# A minibinder against a Chloroflexota N-glycosidase

The binder covered a surface made of loops and short stretches of helix, with aromatic and aliphatic side chains near the middle and charged ones around the edge. This surface belongs to the riboflavin biosynthesis intermediates N-glycosidase of a Chloroflexota bacterium. All structures and binding changes described here came from computer predictions, and none was measured.

Target sequence: MARRDRVTLNIASYSDDPRARLLSAFAHTPFVLRCGEREIRCESVEGFWQGLKFPEDSAERERIFGLWGLDAKRAGASAPSSEAIDFCGERVARGGPAHHALAERATRAKLGQNEEVRRALIETVGLTLTHELVDESGAPVPDSRTLPAAVFCAIWTKLRDEISSQGARDDTSRLA

Starting binder, 72 residues: SIERLKRAIKYFLEKQYGDKLSEEDIEKIAEAYKNGDKEKIKEIMKSKGLEEQIQIFLPYADLMDFILGNND

Predicted starting complex, target first:
Amino acid sequence: MARRDRVTLNIASYSDDPRARLLSAFAHTPFVLRCGEREIRCESVEGFWQGLKFPEDSAERERIFGLWGLDAKRAGASAPSSEAIDFCGERVARGGPAHHALAERATRAKLGQNEEVRRALIETVGLTLTHELVDESGAPVPDSRTLPAAVFCAIWTKLRDEISSQGARDDTSRLA
Amino acid sequence: SIERLKRAIKYFLEKQYGDKLSEEDIEKIAEAYKNGDKEKIKEIMKSKGLEEQIQIFLPYADLMDFILGNND
Repeated sequence: MARRDRVTLNIASYSDDPRARLLSAFAHTPFVLRCGEREIRCESVEGFWQGLKFPEDSAERERIFGLWGLDAKRAGASAPSSEAIDFCGERVARGGPAHHALAERATRAKLGQNEEVRRALIETVGLTLTHELVDESGAPVPDSRTLPAAVFCAIWTKLRDEISSQGARDDTSRLA
Repeated sequence: SIERLKRAIKYFLEKQYGDKLSEEDIEKIAEAYKNGDKEKIKEIMKSKGLEEQIQIFLPYADLMDFILGNND
């Protein structure tokens, strides 16, 4: 097996590193989000992201929220074209900051509701997180227009910093 | 598109498992994937000591097939 780069960890569903697989949006990591009194169950971040492309309260959205891996990604390919998505009664611009905030909200729920994900994330302390897929020439595949790899990795890095500093009491010497 | 998929599969296999797979093995796996013969892929990989890596390779190949064939 090729030697891994100890400075970076590439988050991918096909990584040799099980931690990188768990942090992938494809991972089967159930979580619940709440919209007022409603509970919304998702089986993966990918299922959430792809399901958001369909109308709120549609049977299609609910079904796709229950998917993970490539099944979830494939299901999103049939979504209607739209510049906006609706969630919890709010309409947000597709690919905009509010849409990214939904990705963060889902990722936070995944982290908080799956102990193995929490352990995997803590073990990545000190590593730079990346999210790249390469093509037949070894060049990066074009980035997502709605959830760029940089945003995806920034969410994870932010959450990692939060859980790593939970026991720290002296913030002034490190955060100043 | 199918030729790009075969090249991507060969690139991945050589980079990740080139110390265990010959060029002939890699070509056979890529052709088996093209033909939908996942059992042949498993057979070859098991025979080369890569049984545990099947669960990594097949999802990669399926993802690349989807991306190069339909999206992005």

In the starting model, the binder's helix 4 lay across target Y14, F26 and L133 and reached the helical residues L70, K73, R74 and A77. Its helix 1 touched target Y14, E136 and G138. Each round mutated the running best and was compared with it.

## Helix 1, its neighboring loop and the hydrophobic patch

Round 1 made D19->K in a binder loop, where the aspartate had no lasting contact with the target. The variant was predicted to bind worse, and it could not be placed reliably on the target. The contacts do not explain this, although reversing a charge can disturb a binder's own loop.

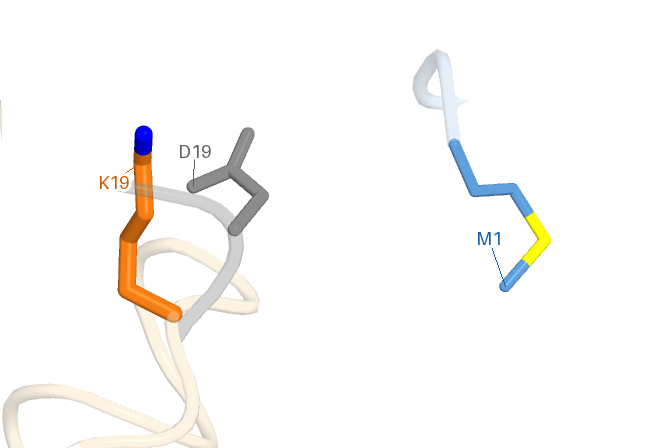
Binder D19->K near target M1, with the old side chain in gray, the new one in orange and the target in blue. Here and below, any dashes link polar atoms that lie close in one sampled model; the text goes by what most predictions agree on, which may be fewer bonds.

Round 2 tried F12->L in helix 1, replacing a ring that rested against target Y14. Predicted affinity decreased, and the binding mode became uncertain. Leucine is hydrophobic too, but it is smaller and lacks a flat aromatic face, so it may have covered the tyrosine less well.

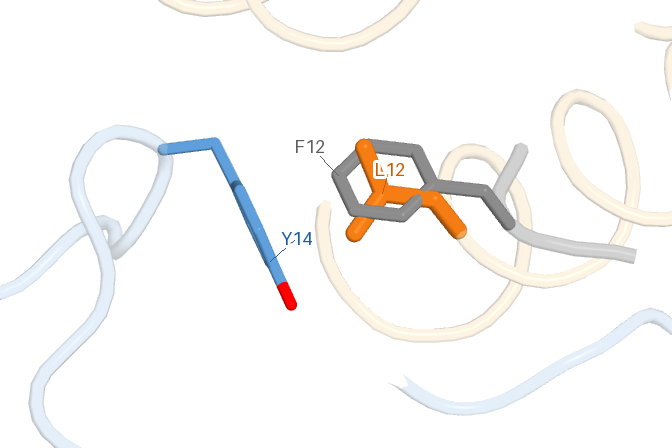
Binder F12->L beside target Y14.

Round 3 combined R7->W/D19->S/F66->L/I67->V. Binder R7 had formed a salt bridge with target E136, and D19 had no stable partner. F66 had lain against target L70, K73, R74 and A77, and I67 against L133. The variant scored far below the running best and gave no dependable complex. Removing a charge pair while shrinking two hydrophobic side chains was probably costly, but the share of each mutation is unknown.

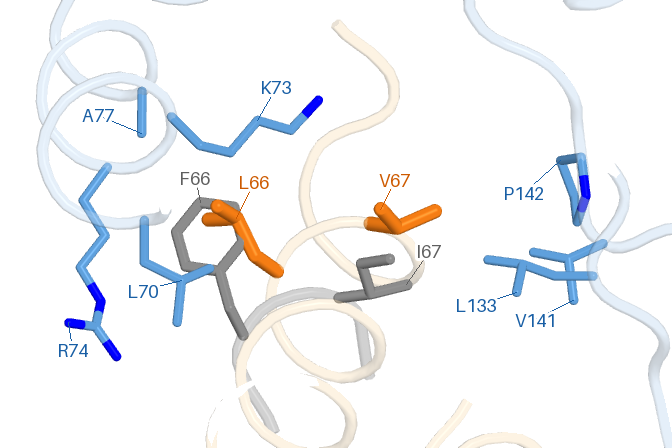
Binder F66->L/I67->V with target L70, K73, R74, A77, L133, V141 and P142.

Round 4 made R7->Q/F12->W/Y60->F/L63->Q. Binder R7 had paired with target E136, F12 and Y60 had touched target Y14, and L63 had sat among target Y14, F26, K73 and L133. This was a much poorer predicted binder, with no trustworthy placement. A polar amide in the largely hydrophobic site of L63 is one plausible cause, and the loss of the arginine's charge is another.

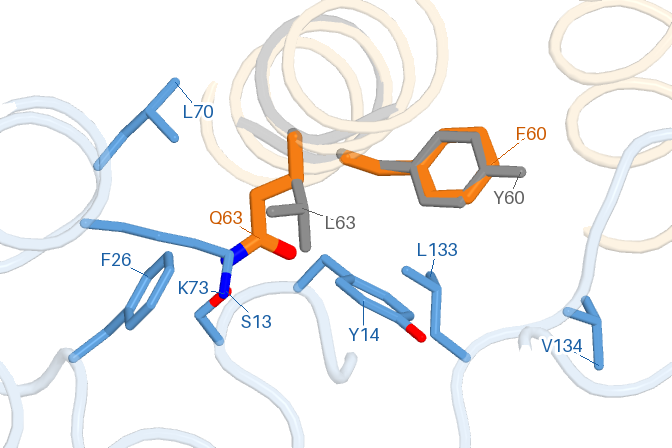
Binder L63->Q/Y60->F, laid onto the earlier design's pose, with target S13, Y14, F26, L70, K73, L133 and V134.

Round 5 changed the same leucine alone, L63->M, in its seat among target Y14, F26, K73 and L133. The variant was predicted to bind worse, and its position on the target was unresolved. Methionine is also hydrophobic but is longer and more flexible, which suggests that the site favored leucine's branched shape. The starting design remained the running best.

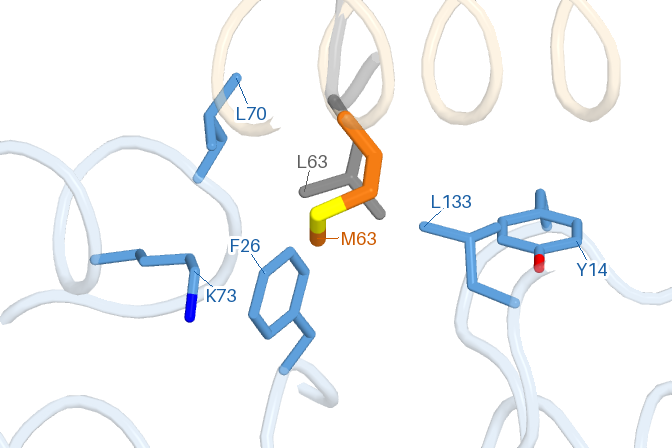
Binder L63->M among target Y14, F26, L70, K73 and L133.

## The middle of helix 4

Round 6 introduced P59->E at a helix 4 position that had made no consistent target contact. Predicted affinity increased greatly, and the variant became the running best. E59 formed a hydrogen bond with target S13 and packed against S13 and Y14, while the neighboring binder Y60 gained a hydrogen bond to the backbone of target V134.

Two effects may have contributed. Glutamate offered a carboxylate to the serine, and removing proline, which has no backbone NH for helical hydrogen bonding, may have let helix 4 settle into a better position.

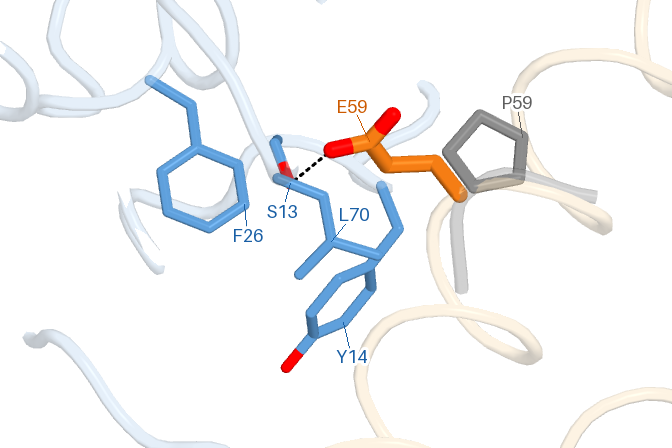
Binder P59->E with target S13, Y14, F26 and L70.

Round 7 tested Y60->W. The binder's tyrosine now packed against target Y14 and L133 as well as bonding to the V134 backbone. The variant scored below the running best. W60 kept only the Y14 contact, binder E59 lost its packing on Y14, and binder L63 came away from Y14 and L133. The bulkier indole apparently displaced its neighbors without replacing the hydrogen bond.

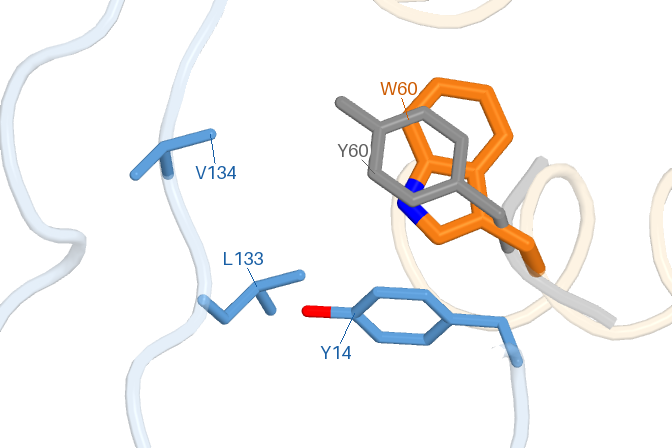
Binder Y60->W with target Y14, L133 and V134.

Round 8 made E59->D/D62->N/F66->W/I67->F along helix 4. Binder E59 had engaged target S13 and Y14, and D62 had grazed L70 and R74. F66 had covered target L70, K73, R74 and A77, and I67 had touched L133. The result was a poorer predicted binder.

D59 only brushed S13, N62 stayed marginal, and W66 kept L70 and K73 but lost R74 and A77. F67 added target V141 and P142 to its L133 contact. Aspartate was probably too short to hold the serine, and the wider reach of F67 evidently did not offset the combined losses.

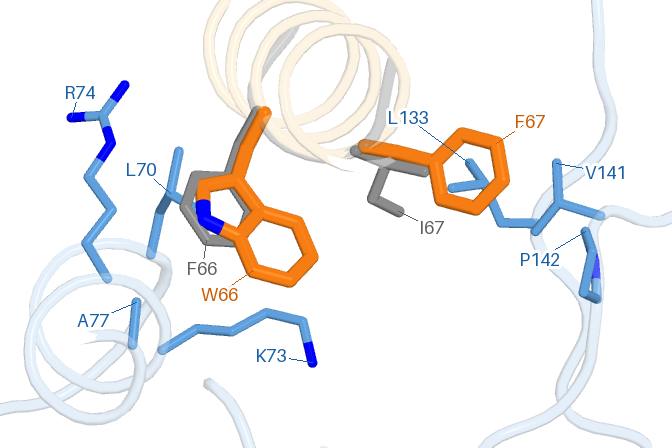
Binder F66->W/I67->F with target L70, K73, R74, A77, L133, V141 and P142.

Round 9 combined A8->K/Y60->I/L63->V/M64->Y. Binder A8 had touched target E136, Y60 had contacted Y14, L133 and the V134 backbone, L63 had filled the hydrophobic patch, and M64 had leaned on L133. Predicted affinity decreased sharply, and no reliable arrangement emerged. Isoleucine and valine are smaller than the residues they replaced and less inclined to form helices, so both packing and helix geometry may have suffered.

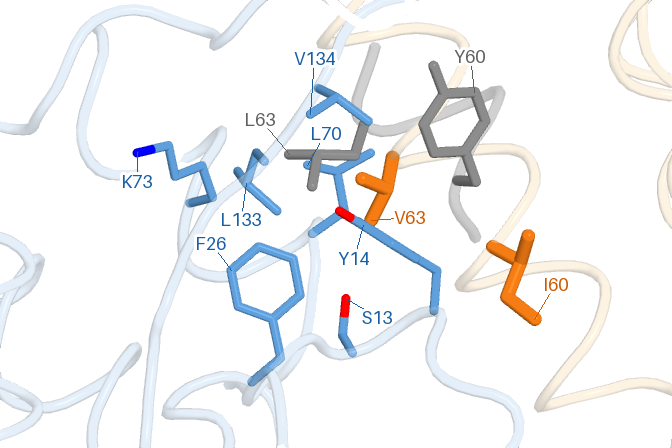
Binder L63->V/Y60->I with target S13, Y14, F26, L70, K73, L133 and V134.

## Both helices against the target's loops

Round 10 made Q16->H/Y17->A/I56->P/M64->Y. At the end of helix 1, binder Q16 had lightly touched target D16, and binder Y17 had hydrogen-bonded to it. In helix 4, I56 had rested on target Y14 and M64 on L133. The variant was predicted to bind worse.

H16 gained a hydrogen bond to target D16, and Y64 packed on L133 and D135 and bonded to E136. However, A17 lost contact, P56 only skimmed Y14 and D16, and binder F12 left Y14. Poorer coverage of target Y14, along with a proline in the helix, may have outweighed the new bonds.

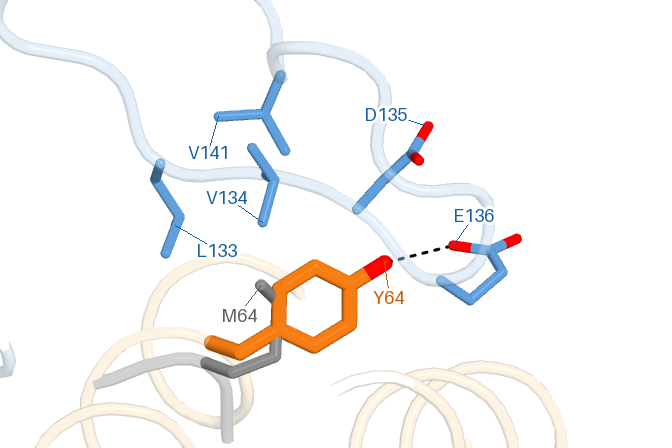
Binder M64->Y with target L133, V134, D135, E136 and V141.

Round 11 tried R7->M/F12->N/E59->M/D62->E. These positions had supplied, in order, a salt bridge to target E136, packing on Y14, the hydrogen bond to S13, and faint contact with L70 and R74. The variant scored below the running best.

M7 still touched E136, and M59 packed against S13, Y14 and F26, but neither kept its polar interaction. N12 had no steady partner, E62 remained peripheral, and binder F66 lost target L70. The added hydrophobic contact seemingly could not compensate, though no single mutation can be blamed.

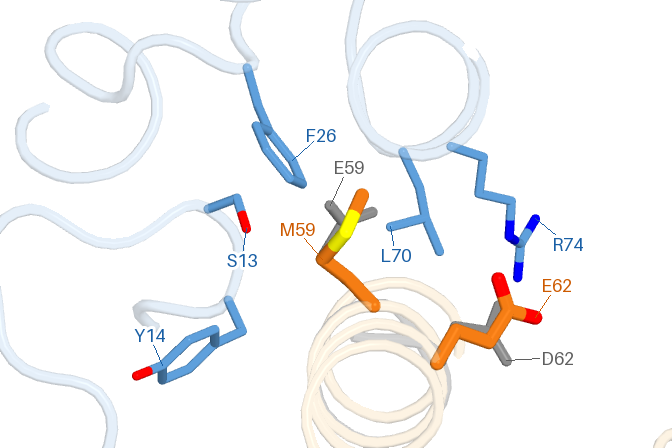
Binder E59->M/D62->E with target S13, Y14, F26, L70 and R74.

Round 12 made Y60->F alone, removing only the hydroxyl from the binder residue that met target Y14, L133 and the V134 backbone. Predicted affinity decreased. F60 stayed on Y14 but lost both the hydrogen bond and the L133 contact. This suggests that the hydroxyl anchored the ring between the two target loops.

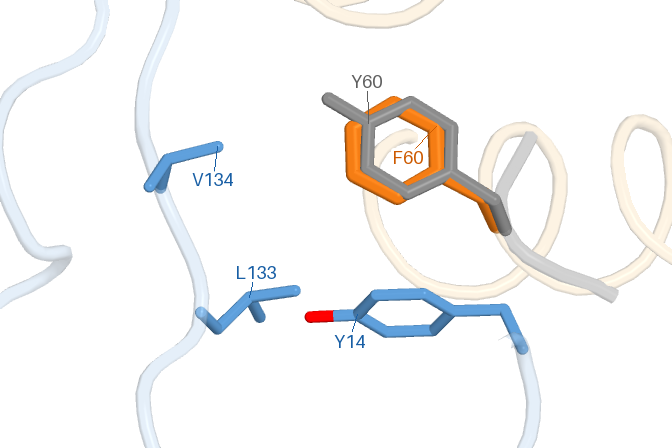
Binder Y60->F with target Y14, L133 and V134.

Round 13 replaced the same tyrosine with an acid, Y60->E, at its place against target Y14, L133 and V134. The variant was a far poorer predicted binder and could not be positioned with confidence. Glutamate has no ring, cannot normally donate a hydrogen bond, and would put a charge beside hydrophobic surface. That could explain why it fared worse than either aromatic replacement.

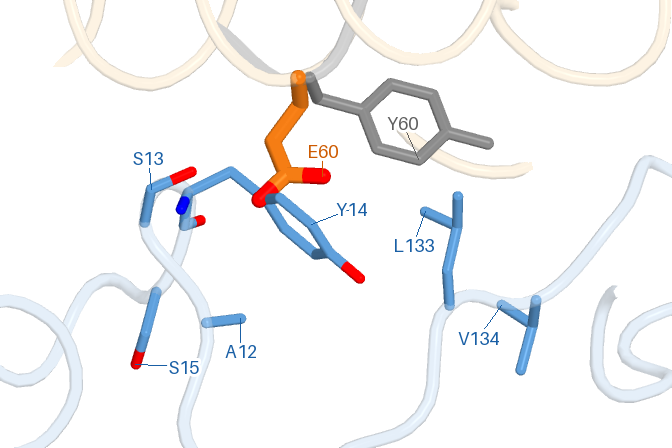
Binder Y60->E, laid onto the earlier design's pose, with target A12, S13, Y14, S15, L133 and V134.

Round 14 combined R7->K/I56->M/Y60->M/I67->V. Binder R7 had paired with target E136, I56 had touched Y14, Y60 had bridged Y14, L133 and V134, and I67 had touched L133. The variant scored far below the running best, with no convincing binding mode. Losing the tyrosine probably contributed, given the single mutations at that position, but the other three changes may have added to the cost. The round 6 design remained the running best.

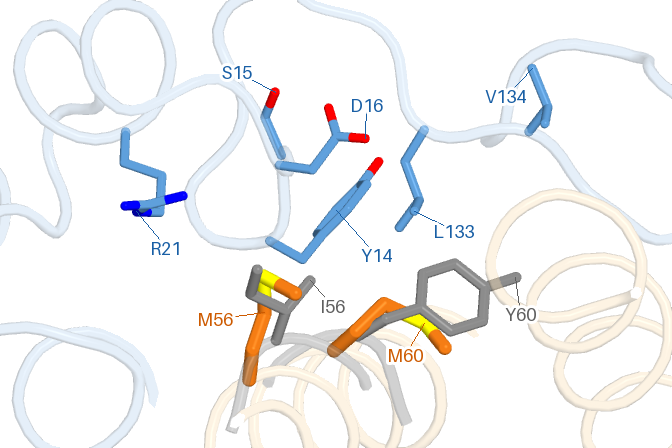
Binder I56->M/Y60->M with target Y14, S15, D16, R21, L133 and V134.

## The rim around target D16

Round 15 made Q16->R in helix 1, where the binder's glutamine had only brushed target D16. The variant was predicted to bind better and became the running best. R16 packed against D16, formed a salt bridge with it, and hydrogen-bonded to the backbone of target Y14. Arginine's length and its positive group, with several hydrogen-bond donors, probably let one residue engage both the acid and the loop backbone.

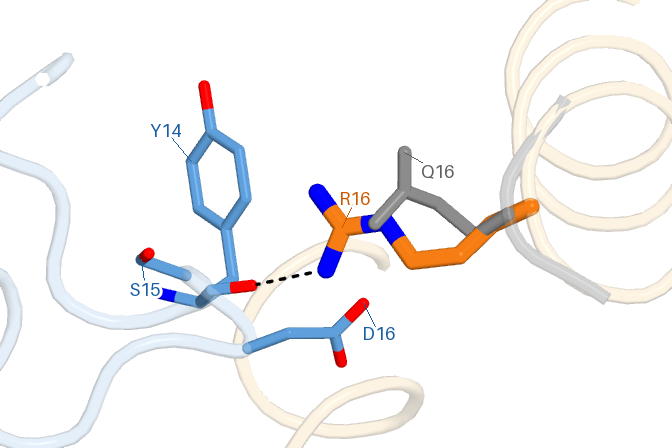
Binder Q16->R with target Y14, S15 and D16.

Round 16 introduced K6->L/E14->K in the binder's helix 1 together with Q53->K/D65->S in helix 4. None of the four original residues had a steady contact with the target. Predicted affinity increased, and all four mutations were carried forward.

K53 formed a salt bridge with target D16, while the other three stayed out of contact. Elsewhere, binder R4 gained a salt bridge to target D135, and binder I67 reached D143. The K53 pairing is an appealing explanation, but it was not isolated. The set also made the binder more positive overall, which may have suited these acidic loops.

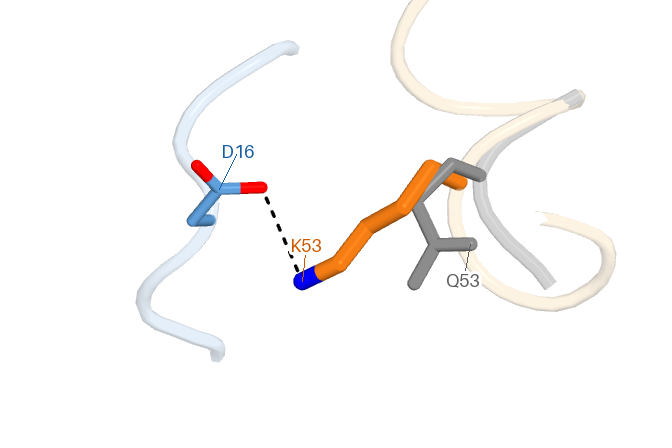
Binder Q53->K beside target D16.

Round 17 tested Y17->G, removing a binder side chain that hydrogen-bonded to target D16. The variant was a poorer predicted binder. G17 made no lasting contact, and although binder I56 now touched D16, R4 lost its packing on target E136 and I67 left D143. The missing bond and glycine's flexibility in a helix may both have loosened the fit.

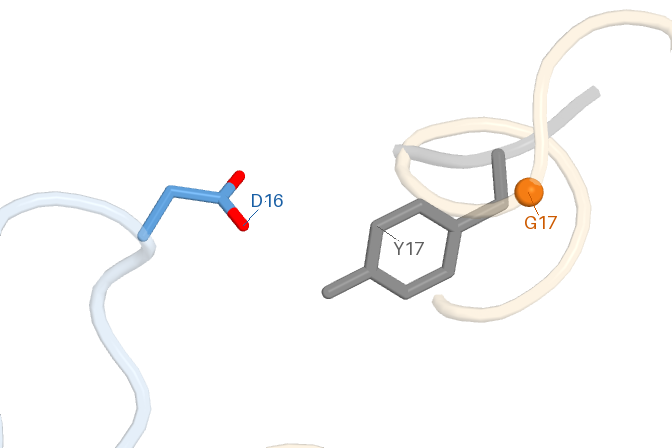
Binder Y17->G beside target D16.

Round 18 made K53->R at the binder lysine paired with target D16. The variant scored about level with the running best and was not kept. R53 preserved the salt bridge but also came close to the positive target R21. Either basic residue seemed able to serve, and any advantage of arginine may have been cancelled by that repulsion.

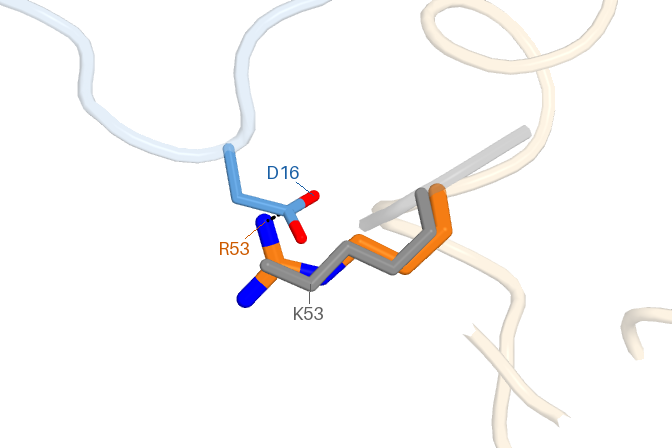
Binder K53->R beside target D16.

## The whole interface

The best design came from round 16 and carried K6->L/E14->K/Q16->R/Q53->K/P59->E/D65->S. It was predicted to bind far better than the starting design, and its interface was modelled with confidence.

Final binder: SIERLLRAIKYFLKKRYGDKLSEEDIEKIAEAYKNGDKEKIKEIMKSKGLEEKIQIFLEYADLMSFILGNND

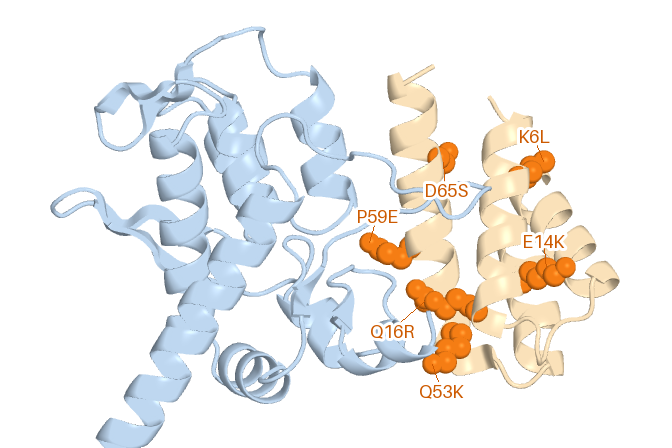
The final complex, with the target in pale blue, the binder in pale orange and the side chains that differ from the start as orange spheres.

The predictions favored a closely fitted hydrophobic center around target Y14, F26 and L133. Binder L63 did better than methionine and F12 better than leucine, while Y60 did better than every replacement tried alone, apparently needing both its ring and its hydroxyl. Binder I56, M64, F66 and I67 completed the packing, though they were changed only in combinations.

Around that center, the predictions favored polar side chains long enough to reach specific partners. These were glutamate at binder position 59 for target S13, and arginine at 16, tyrosine at 17 and either lysine or arginine at 53 for target D16. Binder R4 and R7 supplied positive charge to the loop bearing target D135 and E136, although neither was tested alone.

The changes to avoid, on these predictions, are proline at binder position 59, glycine at 17, lysine at 19, and a charged or oversized residue at 60. Extra contacts at the edge were not enough in variants that also gave up the hydrogen bond to target S13 or the packing around target Y14.